The starting design is a 90-residue helical minibinder set against a bacterial DUF3126 domain-containing protein.

Starting design: SSRRLRRYLVIIMVARRRGVDNPEYVGRVIATARELMEELEDLPMTERDFAELEEVIEEALEAFGGNPEVVEVLRELLRRVREERRRRAQ

Target: MAFEKAEIVKIQDYLQKKFGNPGITLRDRKVEDSMEVLINGEFIAVIYKDVDEGETSYDLNMSILDIDVDGE

Predicted starting complex, target first:
Amino acid sequence: MAFEKAEIVKIQDYLQKKFGNPGITLRDRKVEDSMEVLINGEFIAVIYKDVDEGETSYDLNMSILDIDVDGE
Amino acid sequence: SSRRLRRYLVIIMVARRRGVDNPEYVGRVIATARELMEELEDLPMTERDFAELEEVIEEALEAFGGNPEVVEVLRELLRRVREERRRRAQ
């Protein structure tokens, strides 16, 4: 399921408001049913578009590794 | 795509951006690839899932190209992914 342009803007605005961070942006992938999520240009997560029985939801997948939490 | 597949994909995508020369991220990619190989036959996957997985592996191969151990594991993963994709297409 590809993302519509207006849809991308809405999701980006939602995430920026929800997290209080205007640096959150979405970037295209070759695979149409997901997009990269960036904070100030840094890749942090993938957002997937799921359509089930005509209902659409978005699944934000951020893998936080113990390596990232315990140190740098 | 399944939650299990998404977990594997995003771990690989994060690791290649944060530490191709960092032993901890190198180790995580190797472990993740091996874990995925063990589960591959049991994962629910569509053709789009296979295409995404192959793309992620190919990008990781490019990023980790200077590390023979990672390259060996990722090549084997890609081979198995392609084989499983063909098997399910029959």

Binder helix 1 lies across the target's strands, with Val10, Ile11, Met13 and Val14 covering a nonpolar patch around target Phe43, Val46 and Leu65. Helix 2 meets the target's acidic helix near Asp68, and helix 3 meets its loop from Arg29 to Asp33. All structures and effects here come from comparing computed models, not from measurement.

Each mutant is made from and compared with the reference, the best design so far.

## E24R

Binder Glu24, in helix 2, rests on target Ile67. What does reversing its charge do?

Result: The replacement is expected to help, and the mutant becomes the reference. Arg24 still meets Ile67 and adds a salt bridge to target Asp70, so positive charge probably suits this acidic stretch.

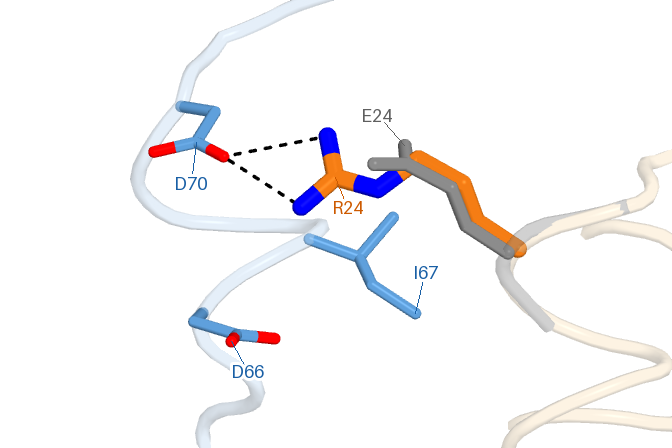
E24R near target Asp66, Ile67 and Asp70, with the old side chain gray, the new one orange and target residues blue. Each close-up shows one of several predicted models, with close polar atoms joined by dashes; the text follows the consensus of the predictions, so the two can differ.

## R48E

Binder Arg48, in helix 3, only grazes target Met1, Glu32 and Asp33. How does the opposite reversal fare here?

Result: Predicted binding is about the same, and the reference stands. Glu48 makes no lasting target contact, suggesting that it can avoid the nearby acids.

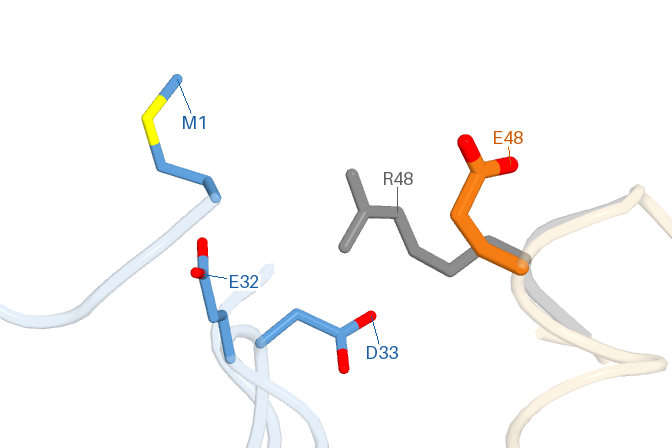
R48E near target Met1, Glu32 and Asp33.

## L9I

Binder Leu9, in helix 1, brushes target Tyr48. Does moving its branch point matter?

Result: This mutant is a better predicted binder and becomes the reference. Ile9 only skims target Arg29 and Tyr48, but binder Met13 now meets target Glu36, and binder Arg48 forms a salt bridge with target Asp33. The benefit may therefore be indirect.

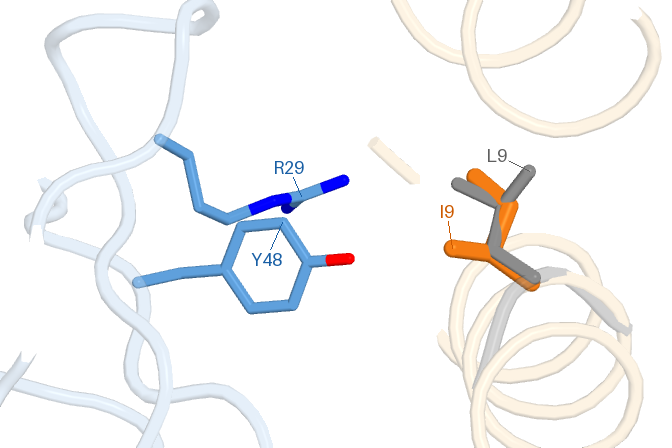
L9I beside target Arg29 and Tyr48.

## D42G

Binder Asp42, in helix 2, has no stable contact with the target. What if it becomes glycine?

Result: The replacement is expected to make little difference and is not kept. Gly42 also stays clear of the target, which likely explains the tolerance.

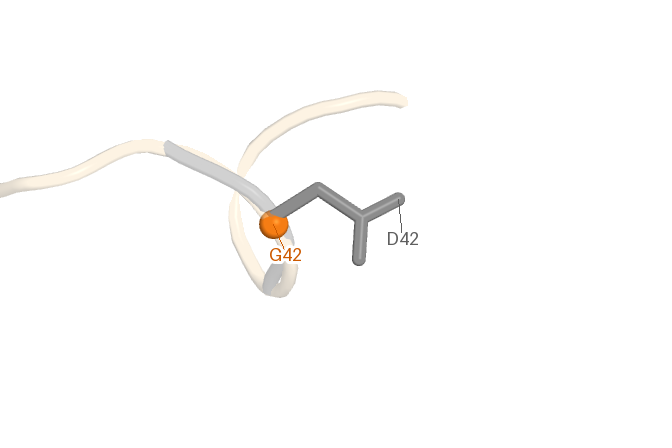
D42G, with no target residue near enough to draw.

## E55Y

Binder Glu55, in helix 3, forms a salt bridge with target Lys30. How does an aromatic ring compare?

Result: The mutant is predicted to bind about as tightly, so Glu55 stays. Tyr55 lies against Lys30, and this packing may offset the lost charge pair.

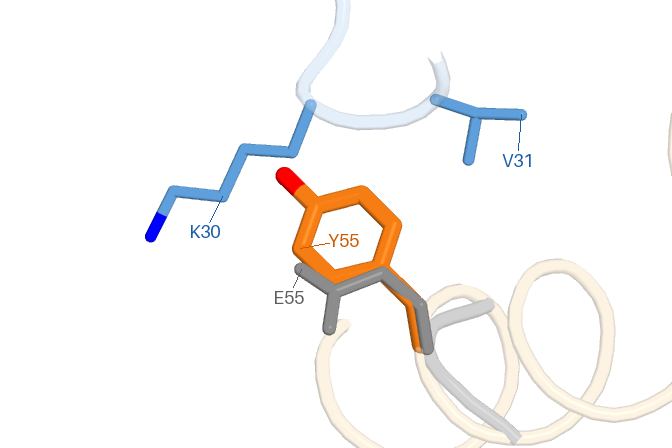
E55Y beside target Lys30 and Val31.

## V10Y

Binder Val10, in helix 1, sits against target Val46 and Ser63. What happens with a much larger side chain?

Result: Predicted binding is essentially unchanged, and Val10 remains. Tyr10 contacts target Phe43, Ile44, Met62 and Ser63 and hydrogen-bonds to the Ile44 backbone. Binder Arg24 loses a salt bridge to target Asp66, so gains and losses may cancel.

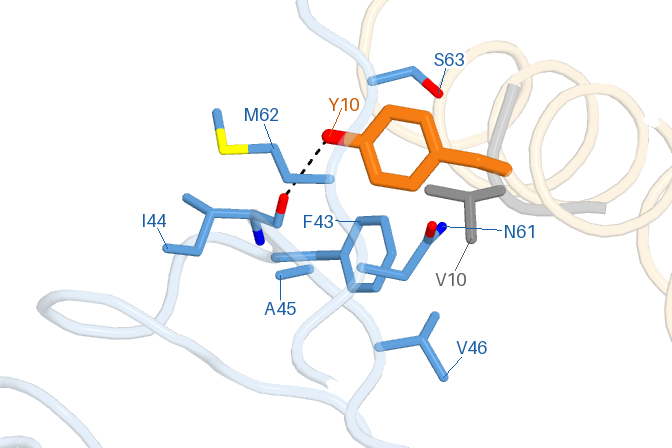
V10Y among target Phe43, Ile44, Val46, Met62 and Ser63.

## M13R

Binder Met13, in helix 1, nestles among target Arg29, Glu36, Phe43 and Val46. How does arginine fare in this mixed setting?

Result: The mutant is a far poorer predicted binder and is set aside. No reliable bound arrangement emerges, so its contacts are unknown. A charge is plausibly costly against nonpolar side chains and beside the target's own Arg29.

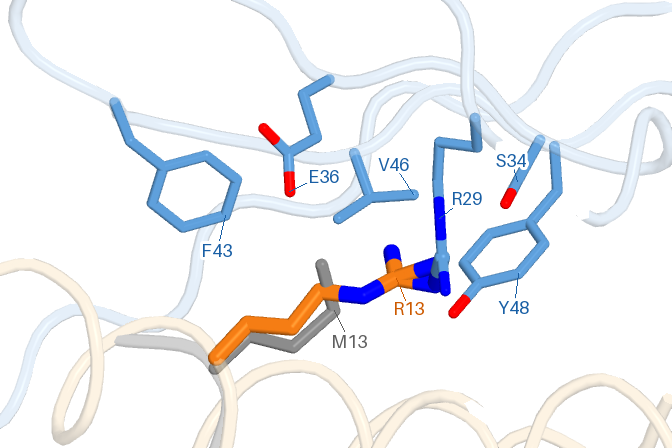
M13R among target Arg29, Glu36, Phe43 and Val46.

## Y25Q

Binder Tyr25, in helix 2, covers target Leu65, Ile67 and Asp68 and hydrogen-bonds to Asp68. What does glutamine do in its place?

Result: It is expected to hurt greatly, so Tyr25 stays. Gln25 retains only Ile67, and binder Ile11 loses target Leu65. The broad ring and its hydroxyl seem to secure this part of the interface.

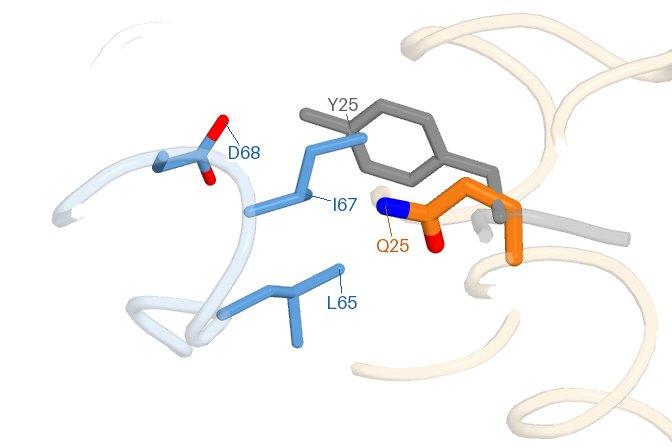
Y25Q beside target Leu65, Ile67 and Asp68.

## V14L

Binder Val14, in helix 1, touches target Phe43. What comes of adding a carbon?

Result: The mutant is predicted to bind more tightly and becomes the reference. Leu14 keeps Phe43 and reaches target Ser63 and Leu65, probably filling space that valine leaves open.

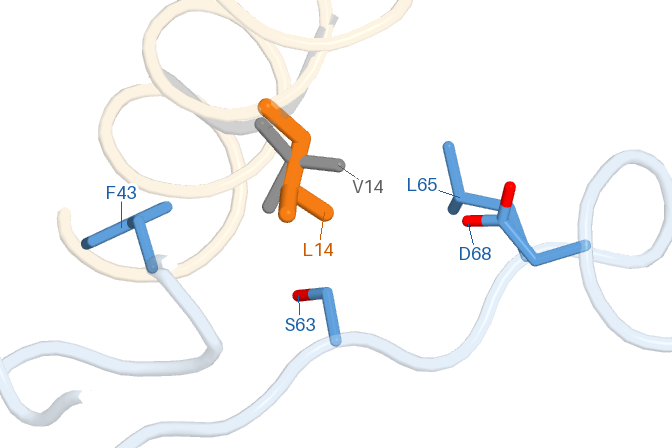
V14L among target Phe43, Ser63, Leu65 and Asp68.

## R48K

In the current reference, binder Arg48 leans on target Asp33 and forms a salt bridge with it. How does lysine compare?

Result: Little change in binding is predicted, and Arg48 stays. Lys48 merely grazes target Met1. Together with R48E, this suggests that the position contributes little.

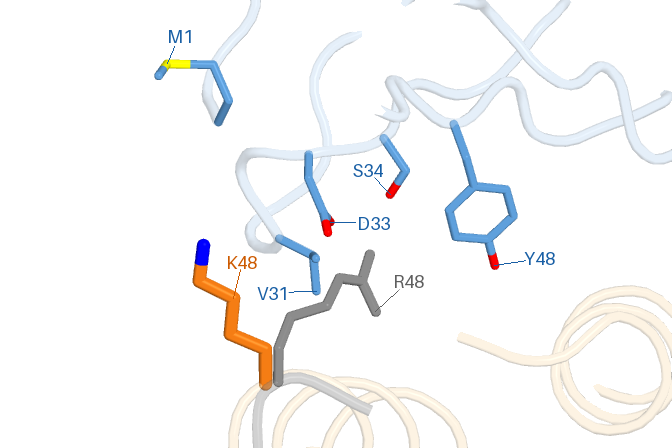
R48K near target Met1, Val31 and Asp33.

## V56L

Binder Val56, in helix 3, lightly touches target Arg29. What does an extra carbon do here?

Result: Binding is predicted to be weaker, so the reference stands. Leu56 has no persistent target contact, while binder Glu52 loses packing against target Arg29 and Tyr48 and sits near the like-charged target Asp33. The added bulk may unsettle this neighbour.

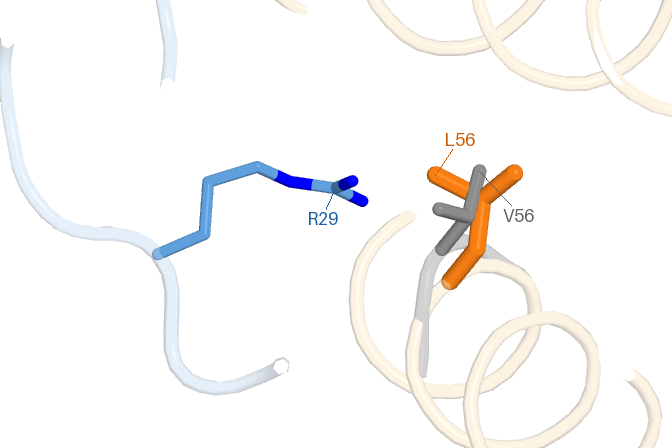
V56L beside target Arg29.

## E52V

Binder Glu52, in helix 3, fits against target Arg29, Val31 and Tyr48, with a salt bridge to Arg29 and a hydrogen bond to Tyr48. What follows from making it nonpolar?

Result: This is a much poorer predicted binder, and Glu52 stays. Val52 touches only Val31. Binder Glu55 pairs with target Arg29 instead, apparently without making up for the lost polar bonds.

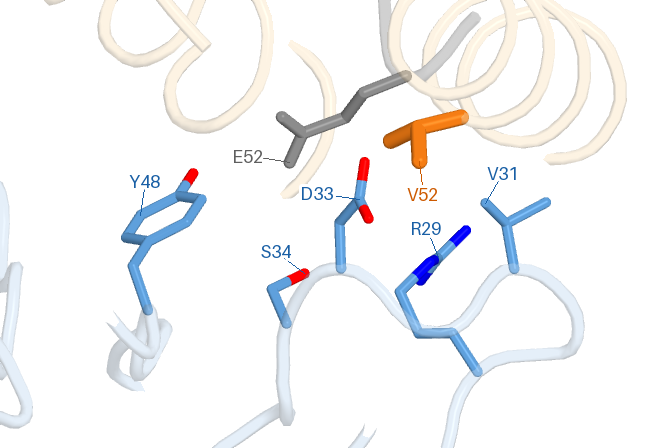
E52V among target Arg29, Val31, Asp33 and Tyr48.

## R6K

Binder Arg6, in helix 1, lies along target Tyr48 and Asn61 and forms salt bridges with target Asp50 and Asp59. What happens with lysine, which has the same charge?

Result: The replacement is expected to hurt and is dropped. Lys6 keeps Tyr48 and Asp59 and makes a backbone hydrogen bond with Asn61, but loses Asp50. Arginine's broad charged tip probably spans the aspartates better.

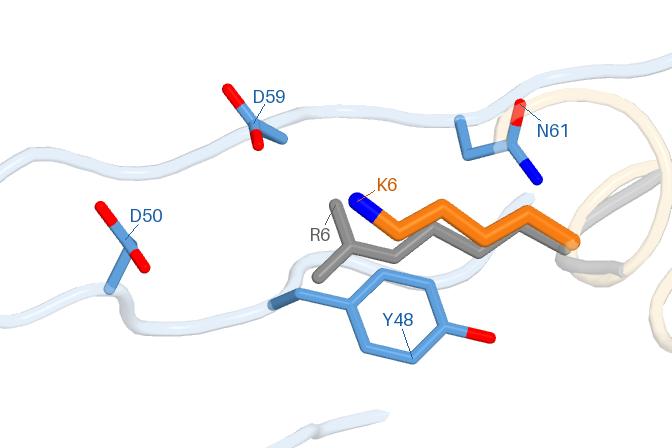
R6K among target Tyr48, Asp50, Asp59 and Asn61.

## R6E

What if binder Arg6, paired with target Asp50 and Asp59, becomes negatively charged?

Result: The mutant is predicted to bind far more weakly and is not kept. Glu6 hydrogen-bonds to target Asn61, but the salt bridges and the packing on target Tyr48 are gone. Repulsion from the aspartates likely adds to the loss.

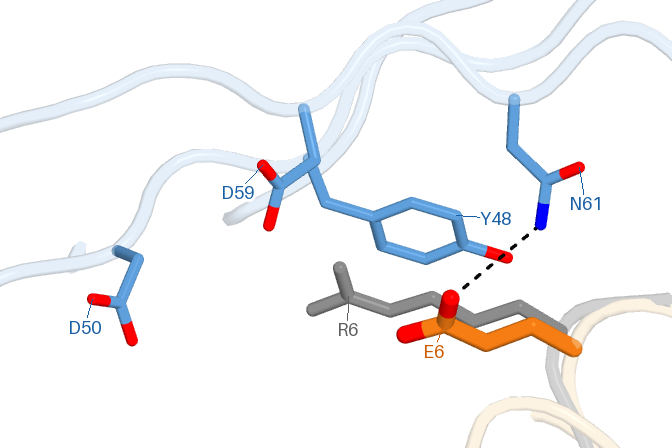
R6E among target Tyr48, Asp50, Asp59 and Asn61.

## R6Q

How does neutral glutamine fare where binder Arg6 meets those same target aspartates?

Result: It gives a poorer predicted binder, so Arg6 remains. Gln6 rests on target Tyr48 without salt bridges. It presumably loses the attraction while escaping the repulsion that glutamate faces.

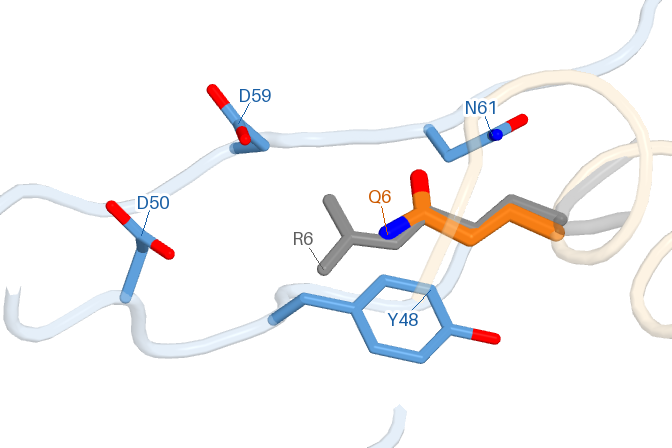
R6Q among target Tyr48, Asp50, Asp59 and Asn61.

## V56H

Binder Val56 only just reaches target Arg29. What does a polar ring do there?

Result: Histidine is expected to hurt greatly, and Val56 stays. His56 hydrogen-bonds to Arg29, but binder Arg6 and Val10 lose target Asn61, and binder Ile11 loses target Leu65. Binder Arg16 and Glu52 also sit near like charges on the target. As with leucine, a larger residue may disturb the surrounding fit.

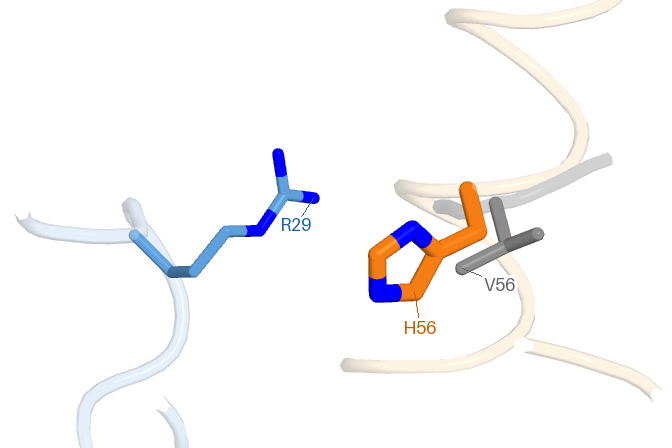
V56H beside target Arg29.

## R7I

Binder Arg7, in helix 1, makes glancing contact with target Ser63. Does a nonpolar replacement matter?

Result: The mutant is predicted to bind more weakly, so Arg7 stays. Ile7 grazes Ser63 too, and binder Tyr25 loses packing against target Asp68. These contacts do not clearly explain the outcome.

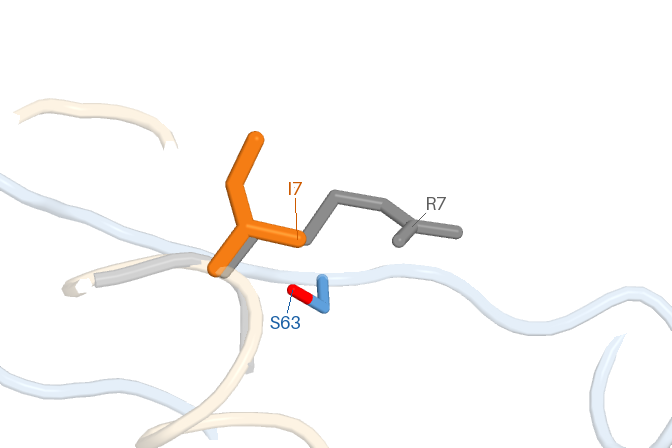
R7I beside target Ser63.

## E52A

Binder Glu52 bonds to target Arg29 and Tyr48. What does trimming it to alanine do?

Result: The replacement is expected to hurt and is not kept. Ala52 touches only target Val31, again pointing to the value of the polar bonds. The contacts leave unclear why valine costs more.

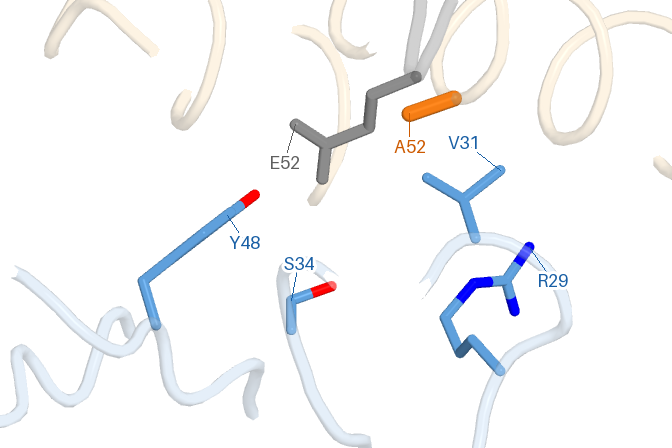
E52A among target Arg29, Val31, Ser34 and Tyr48.

## What the predictions favor

The best design carries E24R, L9I and V14L. It is a far better predicted binder than the start, with a confidently modelled interface.

Final design: SSRRLRRYIVIIMLARRRGVDNPRYVGRVIATARELMEELEDLPMTERDFAELEEVIEEALEAFGGNPEVVEVLRELLRRVREERRRRAQ

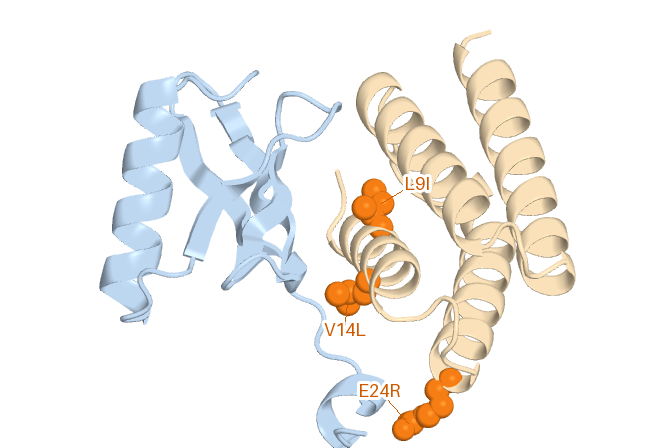
The final complex, with the target pale blue, the binder pale orange and the side chains that differ from the start as orange spheres.

At the centre, the predictions favor nonpolar binder residues over target Phe43, Val46 and Leu65, especially methionine at 13 and leucine at 14, with tyrosine at 25 extending the cover to target Ile67 and Asp68. Isoleucine is preferred to leucine at binder position 9, perhaps indirectly.

Around that centre, they favor matched charges: binder Arg6 for target Asp50 and Asp59, binder Arg24 for the acidic helix, and binder Glu52 for target Arg29 and Tyr48. Binder positions 10, 42, 48 and 55 tolerate the replacements tried. In the binder, the predictions argue against positive charge at 13, losing the ring at 25 or the acid at 52, replacing arginine at 6 or 7, and enlarging Val56.